# Mutating a minibinder against a thioredoxin-dependent peroxiredoxin

The surface this binder covers has two main patches: a methionine and a tyrosine where a strand runs into a loop, and a proline at the start of a helix. Charged residues, mostly lysines, lie around them. The target is a thioredoxin-dependent peroxiredoxin from Planctomycetota, and the binder is a three-helix protein of 92 residues. Every structure and binding outcome here comes from computation, not measurement.

Target sequence: MAATGGDPIEPGAGAPAFELEDQNGTARRLADAGGAPLVLFFYPKDDTPGCTKQACGFQAAEAMLAEAGATVWGVSPQGVKSKRRFADKHGLAFPLLADDDAAVCAAYGVWQEKSMYGKKYAGVVRTTYLIDATGKVARRWDKVKVGGHVDEVLAALRG

Starting binder: QSWEDWSLADLEARLKVLIVEAKAYIAAHRKSPNATDEAEGDMLEQLRELKEALKDVRAMRRTGVFPGKGSPEDQIAIFRRHVHESEVLIAQ

Computed backbone of the complex, before any changes:
């Protein structure tokens, strides 16, 4: 697993490049989303209550995201098989990217040490990046609270 | 009883206990000389997620409506795993 403690990417900076497989084993590169806004959301773990609510919320907003000219991709450190099960179980059609060594999570500064109950462990801080058509970060939502988040993202896309 | 067989009633009861335990730990942590804002923030975020899970479990139990696309059993299984992992985290 990658090292924790990197800084998140600041608005105005170029988004780090990546290549990850989606739930169907298709390679997805940041450049593949070029020419349109990308909503790139990082979530801790497939098939948990909060992460399911978030992903299903973005799926339900598919038509509104498309109207705004945006695509949405999700990223978490579970593998392709986990992504496939998560997508099939909940009818998720958009790419869910498997970052199973957490390297891309780390490059985006969302792979962090968490401290709970006297224990420390590495985990994803729920974070959403809006990446513009040129590949620069337009906005970052940190420590996302799932309720209302999709509406916030849609509002930001509409401007 | 295996966590893989927990009912919605079991999940509700266990979430109530977890929330009490998390609150107690956070309160004790605030009085500790080793307290940090970062650790408190992480625990408050988990507490918030436990409370949201409790709200969701109560709603499903009260109404019989399962809001996701998966089968009711698949949706309950999500909460079973979440509660089990939360109990393991707190117990260690």
């Amino acid at each position: 697993m990658a090292a924790t403690g990197g800084d998140p990417i600041e608005p105005g900076a170029g988004a780090p490049a990546f290549e990850l497989e989606d739930q169907n084993g298709t390679a997805r590169r940041l450049a593949d989303a070029g020419g349109a806004p990308l909503v790139l959301f990082f979530y801790p773990k497939d098939d948990t209550p909060g992460c399911t609510k978030q992903a299903c919320g973005f799926q339900a907003a598919e038509a509104m995201l498309a109207e705004a000219g945006a695509t949405v991709w999700g990223v978490s450190p579970q593998g392709v098989k986990s992504k496939r099960r998560f997508a099939d179980k909940h009818g998720l059609a958009f790419p869910l990217l498997a970052d199973d060594d957490a390297a891309v999570c780390a490059a985006y500064g969302v792979w962090q040490e968490k401290s709970m109950y006297g224990k420390k462990y590495a985990g994803v801080v729920r974070t959403t990046y809006l990446i513009d058509a040129t590949g620069k970060v337009a906005r970052r939502w940190d420590k996302v609270k799932v309720g209302g988040h999709v509406d916030e993202v849609l509002a930001a896309l509409r401007g | 009883q295996s966590w893989e067989d927990w009912s919605l009633a079991d999940l509700e009861a266990r979430l109530k206990v977890l929330i009490v335990e998390a609150k107690a730990y956070i309160a004790a942590h605030r009085k500790s000389p080793n307290a940090t804002d970062e650790a408190e923030g992480d625990m408050l975020e988990q507490l918030r997620e436990l409370k949201e899970a409790l709200k969701d479990v109560r709603a499903m139990r009260r109404t019989g409506v399962f809001p996701g696309k998966g089968s009711p059993e698949d949706q309950i299984a999500i909460f079973r795993r979440h509660v089990h992992e939360s109990e393991v985290l707190i117990a260690q």

Each mutant is made from the running best, initially the starting binder, and compared with it. All mutations are in the binder.

## 1. I to Y at position 90

Binder I90, in helix 3, rests against target Y117. Which way does tyrosine shift affinity?

Sharply downward, in the prediction, so the mutation is dropped. No reliable bound structure emerges. The larger ring may not fit where isoleucine does.

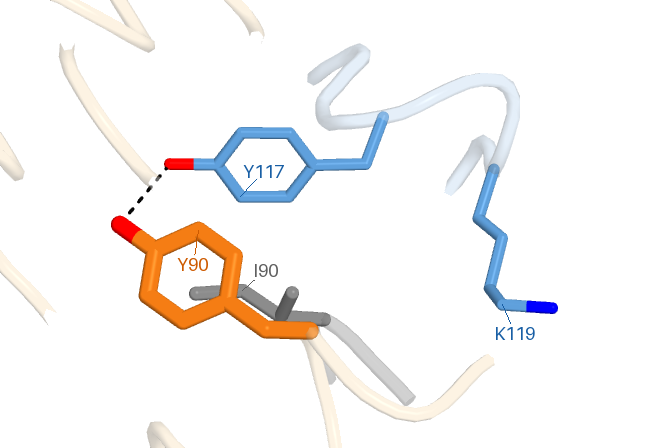
I to Y at position 90 near target Y117 and K119, with the old side chain gray, the new one orange and target residues blue. Only one of the repeated predictions is pictured each time, with dashes for its possible hydrogen bonds; the text counts only contacts that most of the models share.

## 2. Y to M at position 25, E to S at position 49

Binder Y25, in helix 1, touches target Y117 and hydrogen-bonds to the G118 backbone. Binder E49, in helix 2, forms a salt bridge with target R126. True or false: this pair strengthens binding?

False; predicted binding weakens, and neither mutation is kept. M25 still meets Y117 but lacks the hydrogen bond, while S49 makes no lasting contact. Other contacts shift too, with binder A22 leaving Y117. The lost salt bridge is a plausible cause, but the two effects cannot be separated.

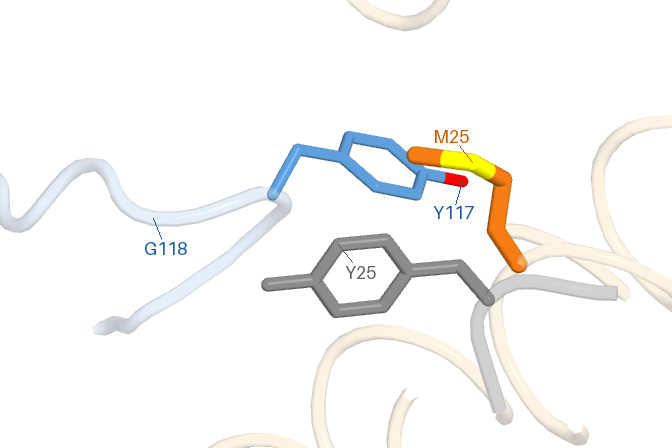
Y to M at position 25, with target Y117 and G118.

## 3. I to Q at position 78

Binder I78, in helix 3, lies across target D47, T48 and P49. Is binding up, down or flat with glutamine?

About flat, as modelled, so I78 stays. Q78 covers the same residues and adds hydrogen bonds to target D47 and T52, while the backbone bond between binder G70 and target K89 disappears. The new bonds may only repay that loss and the cost of taking an amide out of water.

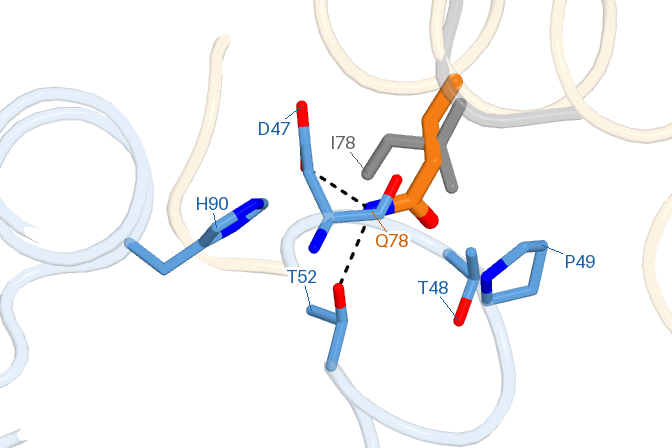
I to Q at position 78, with target D47, T48, P49 and T52.

## 4. D to V at position 42, M to L at position 43

Both helix 2 residues touch target M116. Binder D42 also meets target K114 and hydrogen-bonds to the S115 backbone. Do these mutations make the association less stable?

Yes, it is predicted to be less stable, and both are set aside. Their packing survives, and L43 also reaches target Y117, but valine cannot make the hydrogen bond. Binder A22 and L89 also lose contacts. The missing S115 bond may matter, though neither mutation is tested alone.

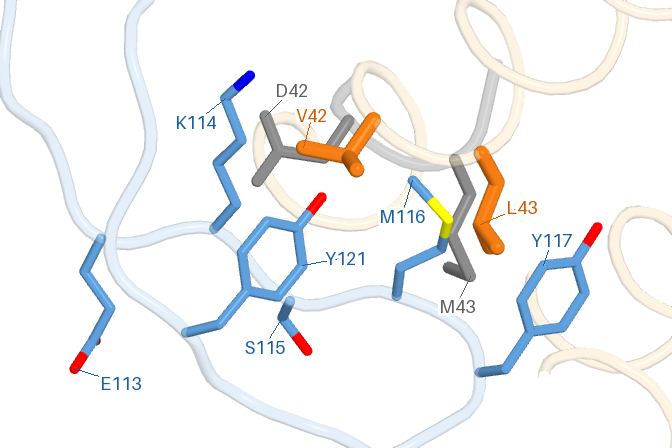
D to V at position 42 and M to L at position 43, with target K114, S115, M116 and Y117.

## 5. D to W at position 56

Binder D56, in helix 2, pairs its charge with target K53. Does tryptophan improve or worsen binding?

It worsens predicted binding greatly, so D56 remains. The binder can no longer be placed with confidence. Tryptophan removes the charge and adds bulk, and either could be responsible.

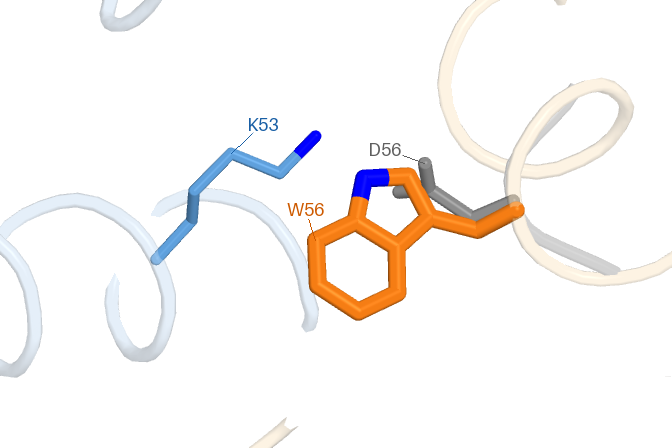
D to W at position 56, overlaid on the earlier pose beside target K53.

## 6. L to Y at position 47

Binder L47, in helix 2, has no persistent contact with the target. Is tyrosine a neutral change?

No, it is computed to be detrimental, and leucine stays. Y47 only grazes target Y117, so the contacts do not explain the decline.

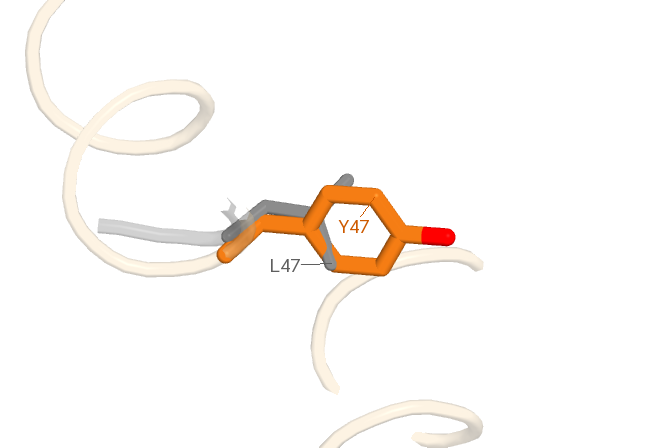
L to Y at position 47, with no target residue near enough to draw.

## 7. I to Y at position 78, I to M at position 90

Binder I78 covers target D47, T48 and P49, while binder I90 meets target Y117. In which direction does affinity move?

Downward; the expected drop is large, and the pair is discarded. With no dependable complex, the new contacts are unknown. A ring at 78 may crowd the target, position 90 may need isoleucine's shape, or both.

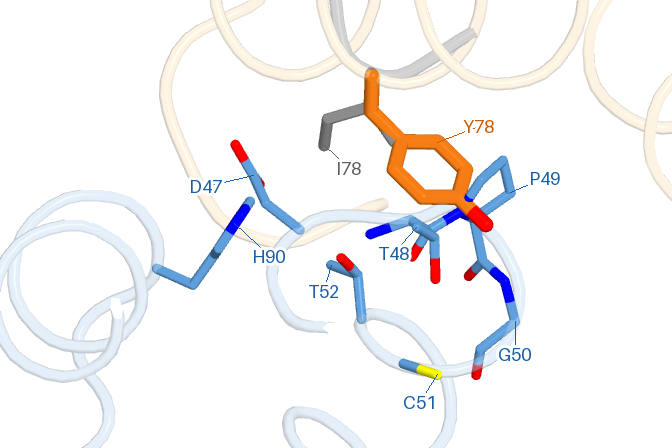
I to Y at position 78, overlaid on the earlier pose near target D47, T48, P49 and T52.

## 8. Y to D at position 25

Binder Y25 contacts target Y117 and the G118 backbone. True or false: aspartate here strengthens binding?

False; modelled binding is far weaker, and Y25 is retained. No convincing bound arrangement appears. A short, charged side chain is probably a poor partner for the Y117 ring.

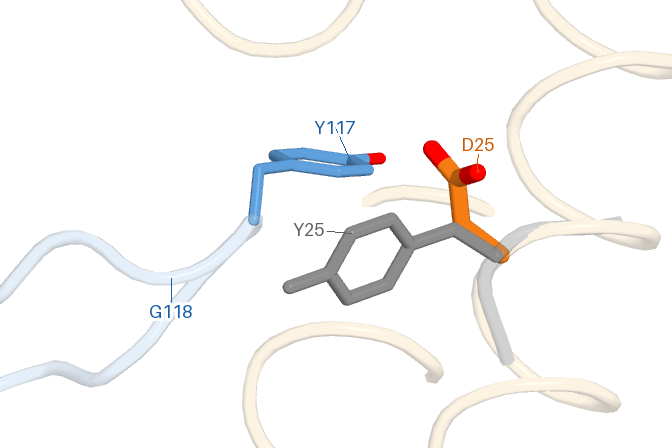
Y to D at position 25, overlaid on the earlier pose with target Y117 and G118.

## 9. R to W at position 48, Q to Y at position 92

Binder R48, in helix 2, leans on target K145. Q92, the binder's last residue, touches target K119 and makes a backbone hydrogen bond with it. Up, down or flat?

Far down, by prediction, so the running best is unchanged. The binder's placement is uncertain, and this mutant alone cannot show which new ring is the cause.

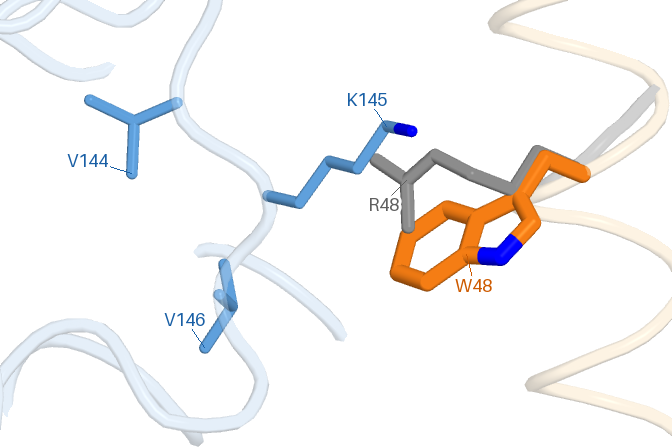
R to W at position 48, overlaid on the earlier pose with target V144, K145 and V146.

## 10. Q to Y at position 92

Now binder Q92, the partner of target K119, changes alone. Does the association become less stable?

No, it is predicted to become more stable, and this mutant becomes the running best. Y92 keeps the backbone bond but loses the packing against K119, so the contacts leave the gain unexplained. The result points to W48 as the problem in mutant 9.

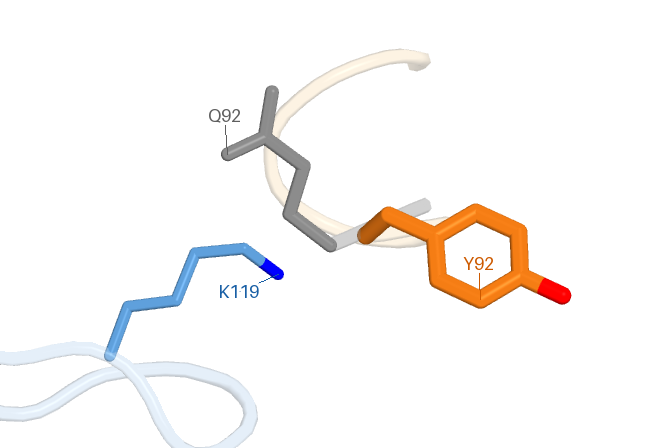
Q to Y at position 92, with target K119.

## 11. R to K at position 48, Y to A at position 92

Binder R48 touches target K145, and binder Y92 has its backbone bond to target K119. Can you tell whether this pair improves or worsens binding?

It worsens computed binding severely, so R48 and Y92 stay. No trustworthy pose results. Lysine keeps the charge and alanine can still bond through its backbone, which suggests that side-chain shape matters at one or both positions.

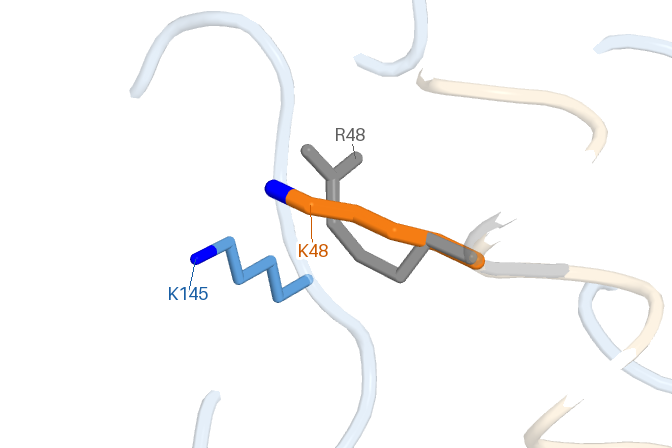
R to K at position 48, overlaid on the earlier pose beside target K145.

## 12. Q to H at position 46, G to F at position 68

Binder Q46, in helix 2, sits against target M116 and Y117 and hydrogen-bonds to the latter. Binder G68, in a loop, just brushes target C56 and H90. Is this pair neutral?

No, it is predicted to be beneficial, and both mutations join the running best. H46 preserves glutamine's contacts, F68 settles onto target P49, T52 and K53, and binder K69 gains a backbone hydrogen bond to target H90. The phenyl ring plausibly covers surface that glycine leaves bare, although histidine may contribute too.

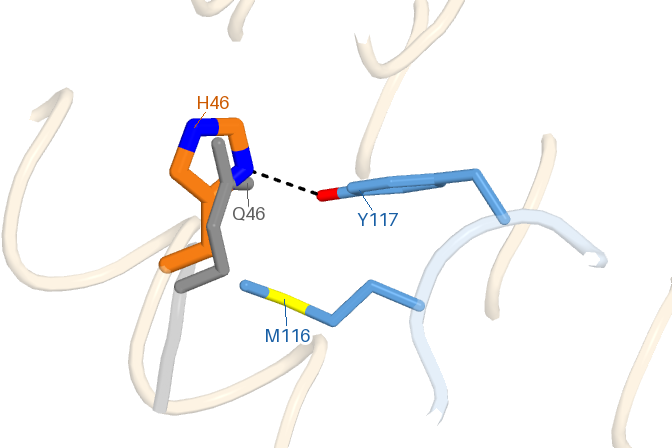
Q to H at position 46, with target M116 and Y117.

## 13. I to M at position 78, F to Y at position 79

Both helix 3 residues touch target P49, and I78 also meets target D47 and T48. Which way does affinity shift?

Upward; predicted affinity rises, and both are carried forward. M78 and Y79 keep the same partners, while binder K69 loses its bond to target H90. Flexible methionine might fit more snugly, but the contacts show no clear cause, and neither mutation can be credited alone.

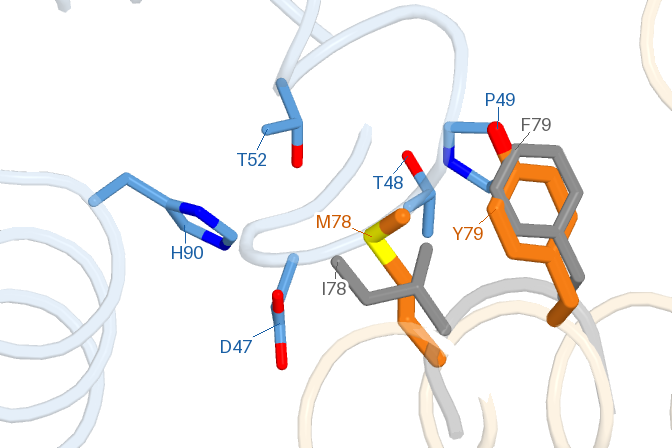
I to M at position 78 and F to Y at position 79, with target D47, T48 and P49.

## 14. L to A at position 89

Binder L89, in helix 3, touches target M116 and Y117 and makes a backbone hydrogen bond to K119. True or false: alanine strengthens binding?

False; predicted binding is essentially unchanged, and L89 stays. A89 keeps only the backbone bond, suggesting that leucine's packing adds little.

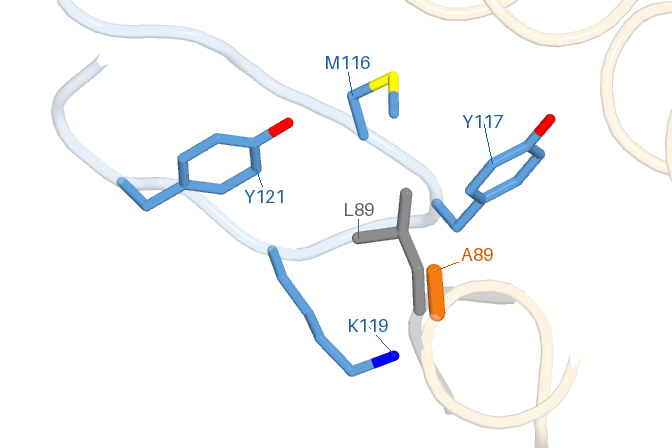
L to A at position 89, with target M116, Y117, K119 and Y121.

## 15. Y to Q at position 25

Binder Y25 still rests on target Y117 and bonds to the G118 backbone. Is binding up, down or flat with glutamine?

Roughly flat in the prediction, so the running best stands. Q25 touches Y117 without the hydrogen bond, and binder H46 loses contact with target M116. Both ring and bond seem dispensable here, which hints that losing E49 hurts mutant 2.

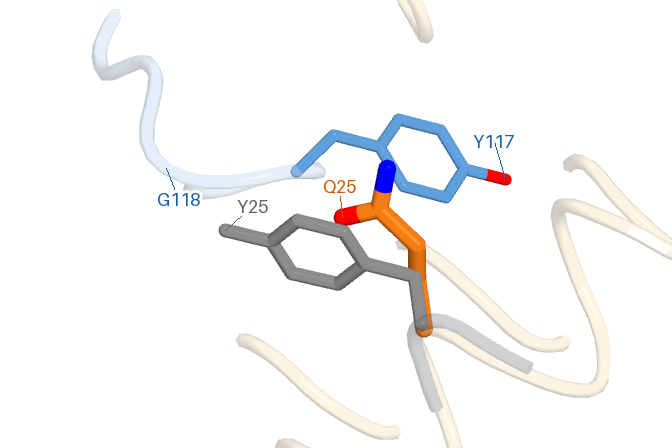
Y to Q at position 25, with target Y117 and G118.

## What this target wants from a binder

The overall best is mutant 13, carrying H46, F68, M78, Y79 and Y92. It is predicted to bind far better than the start, with a confidently modelled interface.

Final binder: QSWEDWSLADLEARLKVLIVEAKAYIAAHRKSPNATDEAEGDMLEHLRELKEALKDVRAMRRTGVFPFKGSPEDQIAMYRRHVHESEVLIAY

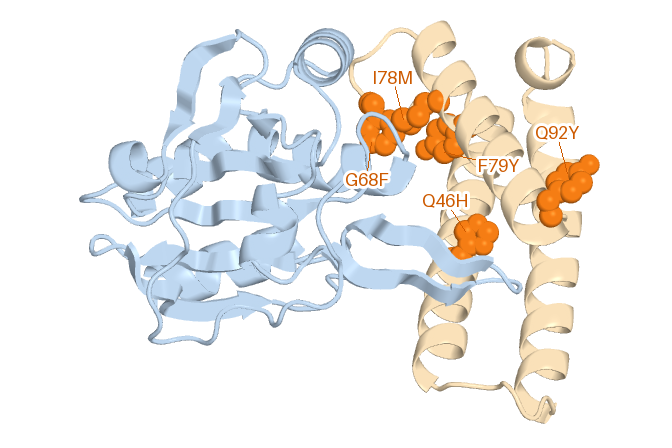
The final complex, with the target pale blue, the binder pale orange and side chains that differ from the start as orange spheres.

Around target M116 and Y117, the predictions favor a binder with isoleucine at 90, tyrosine or glutamine at 25, and hydrogen-bonding side chains at 42 and 46. Over target P49, they favor F68, M78 and Y79, though each arrives as half of a pair. They also favor tyrosine at 92 and keeping R48, along with the acidic E49 and D56 opposite target R126 and K53. Position 89 tolerates alanine.

The predictions argue against aspartate at 25 and against the large rings tried at 47, 48, 56, 90 and possibly 78. Added bulk appears to suit the binder's loop and chain end better than these helical positions.